A phenylalanine on a helix of 3-oxoacyl-[acyl-carrier-protein] reductase FabG marked out this site, offering a nonpolar surface with charged side chains and exposed loop backbone nearby. A 66-residue minibinder was mutated against it, each mutant being built on the best design so far, here called the template. All statements about binding rest on computed assessments of predicted structures, and nothing was measured.

FabG target: MVDLPLSGQTVLVTGATGGIGRSIALRLAELGGHPILHYRSHEDEAQALLETMGGQGTLVQADLTENDGAQRLWEAAEDRVGRIHSLVNNAGIRATARIEDDFNVWSAAWEADLRVNLRAPADLCRMAIQHFCAFDGGRIVNIASRAAQRGYTEDHMPYGASKAGLINLTKTIARSFGADGIIAIAIAPGFVRTEMAEEFIRAKGKDAAVGDVPIGEMVAPSEVAELVCFALRPEQKSLSGATLDVNGASYVR

Starting binder: MTILERLERRFEDERGLDLGDMFRFFRREYEATASQRRAAKALKNEFGLSDDDAEELADFFEELLI

Backbone model:
Amino acid sequence: MVDLPLSGQTVLVTGATGGIGRSIALRLAELGGHPILHYRSHEDEAQALLETMGGQGTLVQADLTENDGAQRLWEAAEDRVGRIHSLVNNAGIRATARIEDDFNVWSAAWEADLRVNLRAPADLCRMAIQHFCAFDGGRIVNIASRAAQRGYTEDHMPYGASKAGLINLTKTIARSFGADGIIAIAIAPGFVRTEMAEEFIRAKGKDAAVGDVPIGEMVAPSEVAELVCFALRPEQKSLSGATLDVNGASYVR
Amino acid sequence: MTILERLERRFEDERGLDLGDMFRFFRREYEATASQRRAAKALKNEFGLSDDDAEELADFFEELLI
């Protein structure tokens, strides 16, 4: 019997019930992995996803907006499975913050995006590194954004900033902990075909949605998931420290 | 009823405004200005919308462009 590429791998995926996270979880399971499916709310959606996967996974609820939410998530996951081989930081939010907002509204939006998109991943990476160092290593894949690299809009300054911080954190981890067998990679998706975008395309046609994207289509969540799972393969060591763009050439650097 | 179905009723069925056309216009303005607020204003002026309608459409359309 030939083992599947990720057989024997237990992988914590944050924000696993929708969007890119859902596609990552499904692809992990197809490749023989055991996803730990983090979700914040909508337990029914989380249960339905696990059923779609034939029970191949573990559900863990946590609220990453809370100061200790990431710590509790890791502890609960570790308690359930014992050994975690890899971490995928995919959960994220995108708050509106405009320069004309009342300062408290502006400040709250910044704090929210920094908390969920940067600090919670940093806290999870801290827990993961400690865990991986007690074993013979592990992998971290951080889902950033083309917004981190291109810049974004005046309406969402915290999003791009937090995702740029996540890219830098990934580089630091890769440089600092490579000797401990830790591989850290960032993936920067952009122009991804969300469920909302898919519905719009079905209703209004592809031409409405794709504009000036050179490949003529939005990026499928399954393409991003495939790349994440490729980065999770044990033999892919030389990717450590990389940021992999997957945006259909909607942005190049 | 999904958000899209509600917008279709509100703008296409009731007002004869094509969401695809409005999205293409919004996208062009959004990419040119790097601003949801400015693209919403342009959408409002081009299609004769209220401030609230333009903002609702801009929120929906922007979600398609992340």

## Mutant 1: R27Y

Bearing the R27Y substitution, the binder was predicted to bind FabG more strongly than the starting design. The arginine, in binder helix 2, had hydrogen-bonded to the backbone of target A208 and A209 and touched G211. Tyrosine gave up those bonds and lay against target F191, A209, V210 and G211, while binder Y30 also reached F191. Covering this largely nonpolar patch with a ring seems to have been worth more than the lost bonds. This mutant became the template.

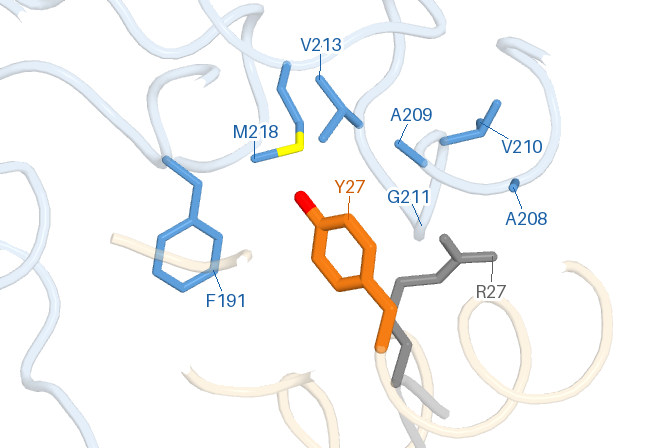
R27Y beside target F191, A208, A209, V210 and G211, with the old side chain in gray, the new one in orange and target residues in blue. Dashes in these pictures mark polar contacts in a single prediction; only those that persist from model to model count as bonds in the text.

## Mutant 2: E12D+E14A+F60Y+I66T

With E12D+E14A+F60Y+I66T, computed binding came out stronger than for the template. On the binder, D12 kept the salt bridge to target K204, Y60 stayed against target M196 and F200, and T66 retained a backbone hydrogen bond to target V192. Position 14 had no lasting contact in either form. Changes elsewhere included a new salt bridge from binder D18 to K204, but the mutated residues' own contacts did not explain the gain. All four mutations were carried forward.

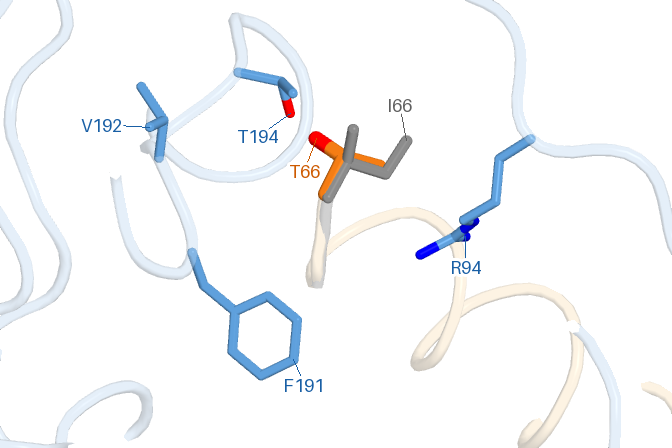
I66T with target R94, F191, V192 and T194.

## Mutant 3: L19D+Q36M

L19D+Q36M probably left the binder holding FabG far less tightly, as the prediction could no longer place it reliably. In the template, L19 of helix 2 rested against target K204, and Q36 of helix 3 bonded through its backbone to target D155. Putting a charge where leucine had met the lysine may have been costly, though the two mutations were not separated. Neither was kept.

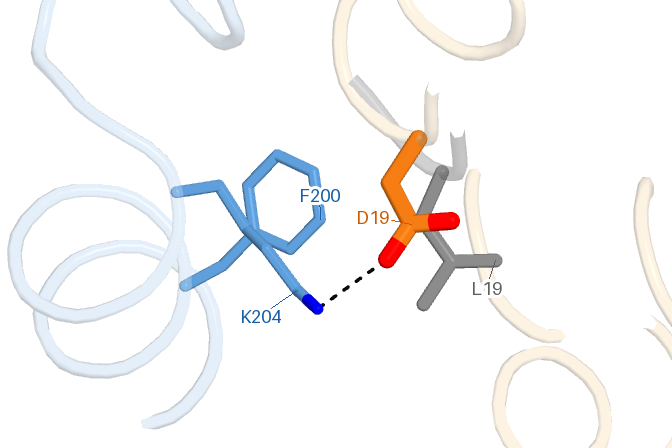
L19D with target F200 and K204.

## Mutant 4: G20K

In the calculations, G20K appeared to compromise binding severely. The glycine, in binder helix 2, only grazed target F200, K204 and A208. Lysine made contact with A208, and binder R24 gained a salt bridge to target D207, but the bridges from binder D18 to target K204 and from binder E31 to target R146 disappeared. A long side chain in this narrow gap plausibly shifted the helix. The template kept its glycine.

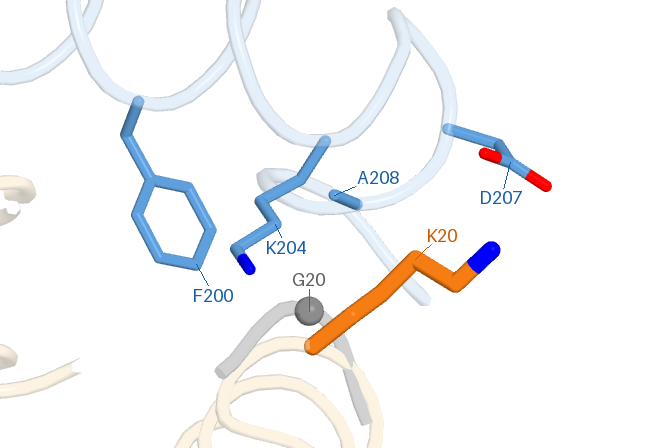
G20K with target F200, K204, D207 and A208.

## Mutant 5: F23L+E31M+A34L+R37I

The binder was modified through F23L+E31M+A34L+R37I, and its predicted affinity fell sharply. No dependable complex emerged, so only the old contacts offered clues. Binder E31 had paired with target R146 and R150, and binder R37 with target E100 and E154, salt bridges that nonpolar replacements cannot make. Binder F23 had nestled among target F200, A208, A209 and M218, while A34 in the binder's loop bonded to E154 backbone to backbone. Lost charge pairing was a likely contributor, and the set was discarded.

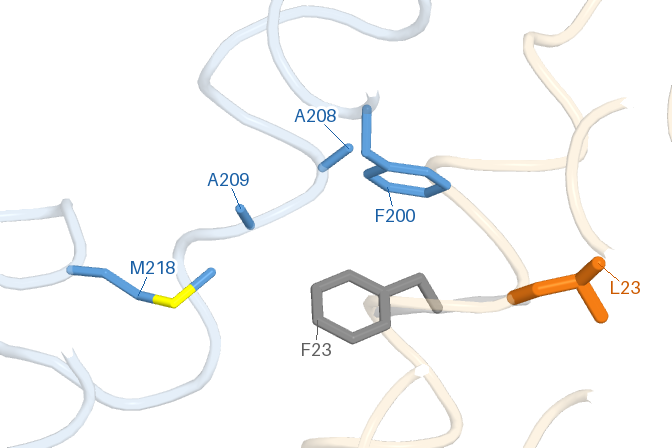
F23L, with the mutant laid onto the template's pose, beside target F200, A208, A209 and M218.

## Mutant 6: L19F+R24E+E31L+R38I

Our calculations indicated that L19F+R24E+E31L+R38I strongly disfavored complex formation, leaving the binder's position uncertain. E31L again removed the partner of target R146 and R150, and R24E put an acid where arginine had touched the acidic target D207. L19F added bulk beside target K204, whereas binder R38 had hardly reached target E154. Poorer charge matching along helix 2 could account for the result, although no single mutation could be blamed. The template stood.

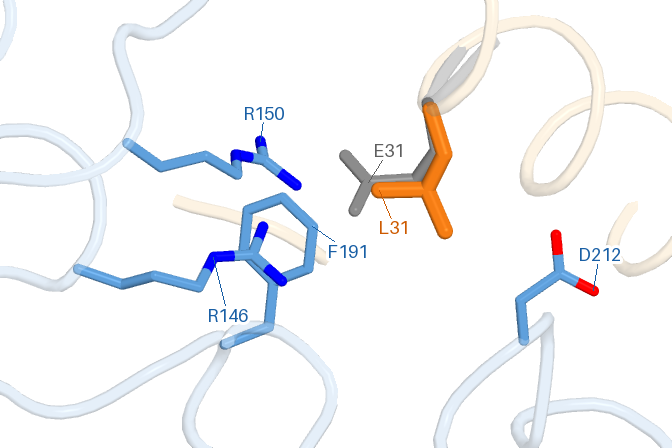
E31L, with the mutant superimposed on the template's pose, beside target R146, R150, F191 and D212.

## Mutant 7: G20M

Bearing G20M, the binder was expected to bind less strongly than the template. Methionine pressed against target F200, K204 and A208, which glycine had only brushed, but binder F23 traded its contacts with target A208 and A209 for one with V210. Both long side chains tried here thus seemed to displace their neighbors. The milder penalty than for lysine may reflect the absence of a positive charge next to K204. Glycine was retained.

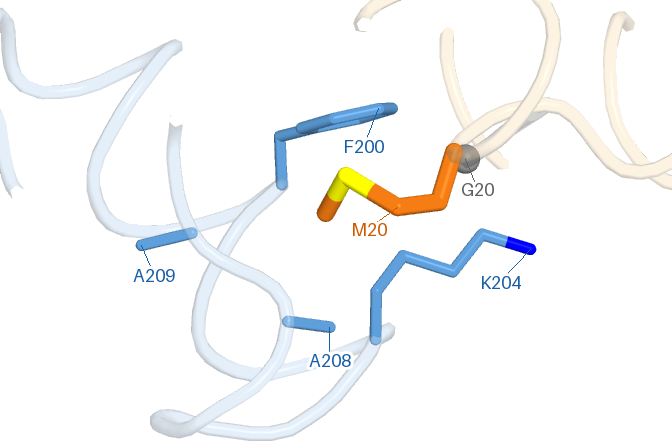
G20M with target F200, K204, A208 and A209.

## Mutant 8: S35D

With S35D, modelled binding came out far weaker than for the template, and no trustworthy arrangement of the two chains was found. The serine, in the loop between binder helices 2 and 3, had sat against target E154 and hydrogen-bonded to it. Aspartate normally cannot donate that bond and would bring negative charge toward target E154 and D155, a likely reason why one mutation cost so much. It was dropped.

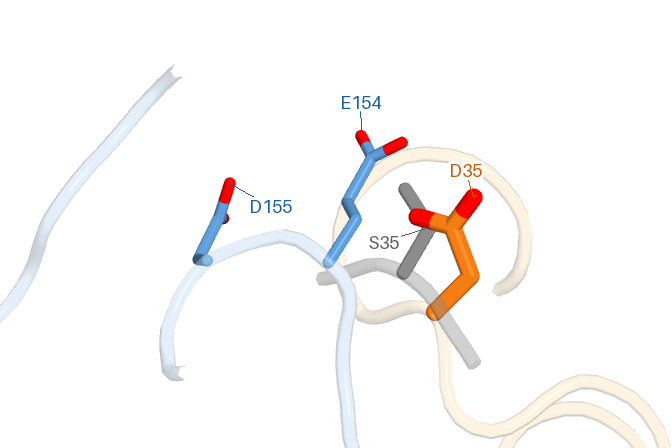
S35D with target E154 and D155.

## Mutant 9: E8P+D12S+F23W+R37F

By prediction, E8P+D12S+F23W+R37F probably left the binder attached much less tightly, with its placement unresolved. Binder E8 and D12 had both formed salt bridges with target K204, and binder R37 with target E100 and E154. Besides the loss of these charges, proline may have disturbed helix 1, and tryptophan may have been too large for the space that binder F23 occupied beside target F200. These causes could not be told apart, and the template was unchanged.

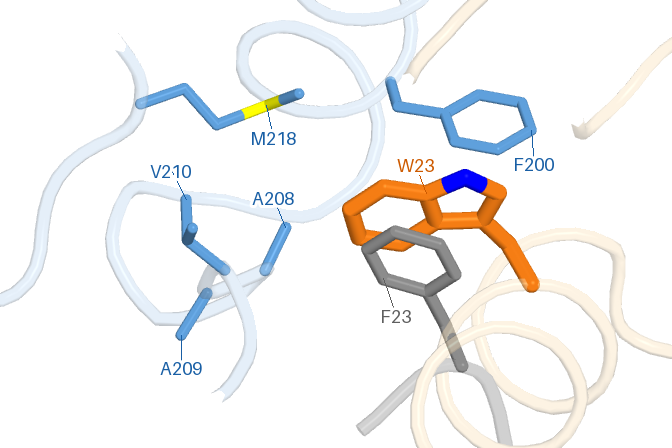
F23W with target F200, A208, A209, V210 and M218.

## Mutant 10: D18E+S35L+Y60M+E62D

As computed, D18E+S35L+Y60M+E62D appeared to compromise binding badly and gave no credible docked structure. S35L removed the hydroxyl that had bonded to target E154, consistent with a need for a donor there. In binder helix 4, Y60M took a ring away from target M196 and F200, and E62D shortened the acid that reached target R94 and H156. D18E lengthened a partner of target K204. Any of these could have contributed, and none was adopted.

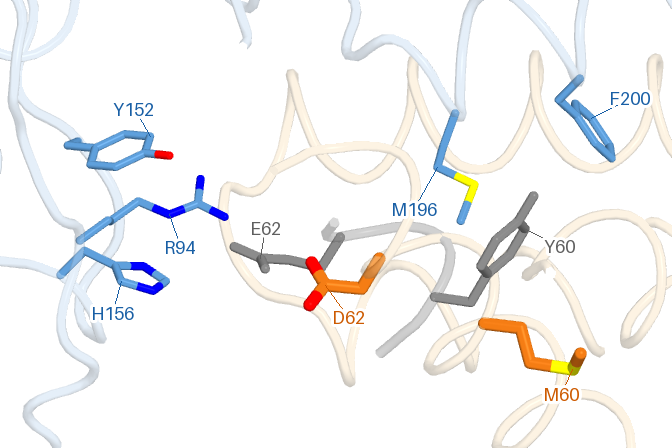
E62D+Y60M with target R94, Y152, H156, M196 and F200.

## Mutant 11: E8M+R24N

When the binder was modified through E8M+R24N, its predicted affinity rose sharply. R24 in binder helix 2 had simply leaned on target D207 and A208. Asparagine kept the A208 contact and hydrogen-bonded to the backbone of target D207, A208, V210 and G211. A short amide, able both to donate and to accept, seems well suited to this exposed main chain where a helix gives way to a loop. In binder helix 1, M8 replaced a salt bridge to target K204 with packing against the same lysine. The mutations were not tried separately, so they shared the credit, and both entered the template.

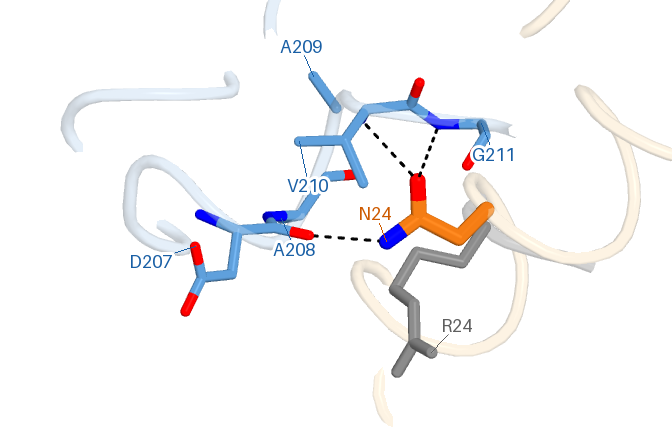
R24N with target D207, A208, A209, V210 and G211.

## Mutant 12: F23Y+E31D

Our calculations indicated that F23Y+E31D greatly disfavored complex formation relative to the new template. Binder Y23 still met target F200 and A209. Binder D31 kept the salt bridges to target R146 and R150 but no longer touched F191, suggesting that glutamate's length mattered as well as its charge. Binder M8, N24 and Y27 also lost some packing, yet these modest changes only partly explained so large a drop. The pair was set aside.

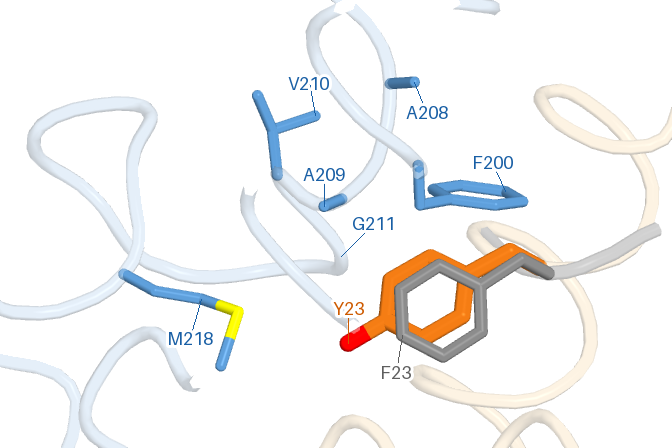
F23Y with target F200, A208, A209, V210, G211 and M218.

## Mutant 13: F23V+N24G

Bearing F23V+N24G, the binder was predicted to bind far less strongly. Glycine made no persistent contact, so the asparagine's hydrogen bonds to the target backbone vanished. Valine still reached target F200 but touched A208 in place of A209, and binder M8 and L19 came away from target K204. The lost bonds were a plausible cause, though the smaller side chain at binder position 23 or a less stable helix could also have mattered. The template kept F23 and N24.

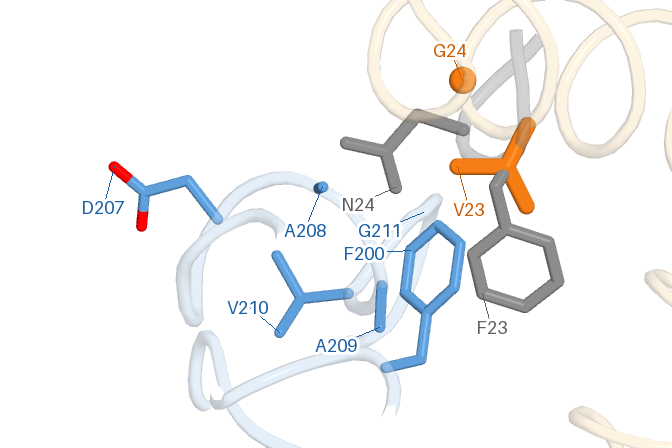
F23V+N24G with target F200 and D207 through G211.

## Mutant 14: D18Y+E63N

With D18Y+E63N, computed binding came out much weaker than for the template. D18, in the loop before binder helix 2, had formed a salt bridge with target K204, whereas tyrosine found no stable partner. N63 in binder helix 4 touched target M196 just as glutamate had. Binder L19 also lost K204, although the backbone of binder G16 gained a bond to it. The contacts pointed toward position 18 without excluding a role for the charge at 63. Neither mutation was retained.

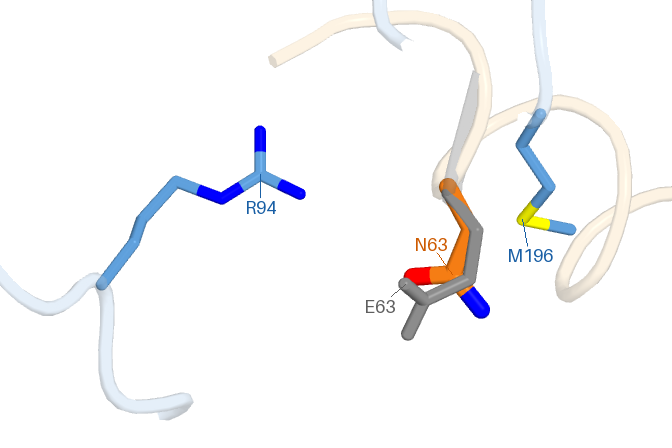
E63N with target R94 and M196.

## Mutant 15: R28T+R37H+Y60M+T66R

R28T+R37H+Y60M+T66R probably left the binder gripping FabG far less tightly, and the modelled complex was too uncertain to interpret. Binder R28 had lain against target G211 and D212. R37H would largely remove the charge that paired with target E100 and E154, and Y60M again withdrew the ring from target M196 and F200. Binder T66 had bonded to target V192 through its backbone, but arginine there may have been repelled by target R94. The template stayed as it was.

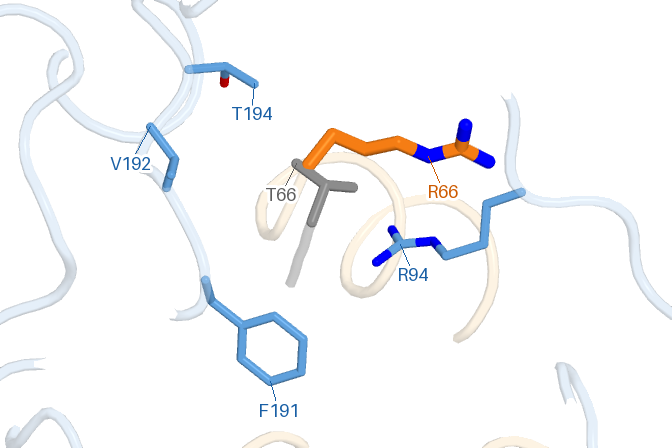
T66R with target R94, F191, V192 and T194.

## The resulting design

Mutant 11 was the best overall, carrying E8M+E12D+E14A+R24N+R27Y+F60Y+I66T. It was predicted to bind far better than the starting design, and its interface was modelled with confidence.

Final binder: MTILERLMRRFDDARGLDLGDMFNFFYREYEATASQRRAAKALKNEFGLSDDDAEELADYFEELLT

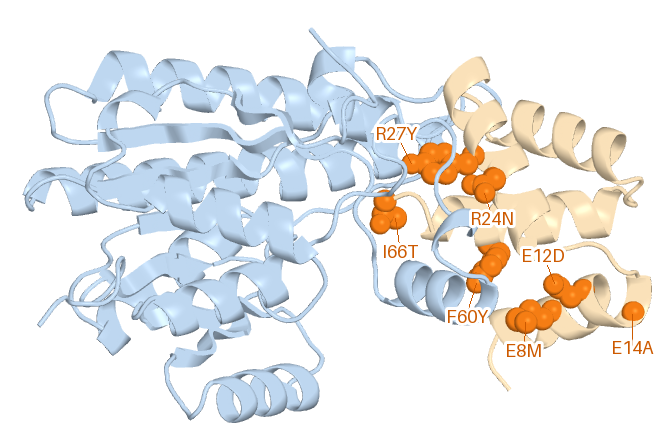
The whole final complex, with FabG in pale blue, the binder in pale orange and side chains that differ from the start as orange spheres.

## What the predictions favored

The predictions favored nonpolar cover for target F200, supplied by binder L4, L19, F23, Y60, F61 and L64, and aromatic cover for target F191 from binder Y27 and Y30. Along binder helix 2, they favored glycine at 20 and, alongside M8 in helix 1, a short amide at 24 facing the target backbone. Of the mutations kept, only R27Y was tested alone.

Around this core, the favored designs matched the target's polar groups. Binder D12 and D18 faced target K204, binder E31 faced target R146 and R150, and binder E62 faced target R94. The target's acidic patch at E100 and E154 was met by a positive charge at binder position 37 and a small hydrogen-bond donor at 35.

The clearest things to avoid were long side chains at binder position 20 and an acid at 35, each shown by single mutations. Every mutant that replaced binder D18, L19, F23, E31, R37 or Y60 was also predicted to bind far worse. Those changes always came with others, so keeping these residues was the safer choice rather than a proven requirement.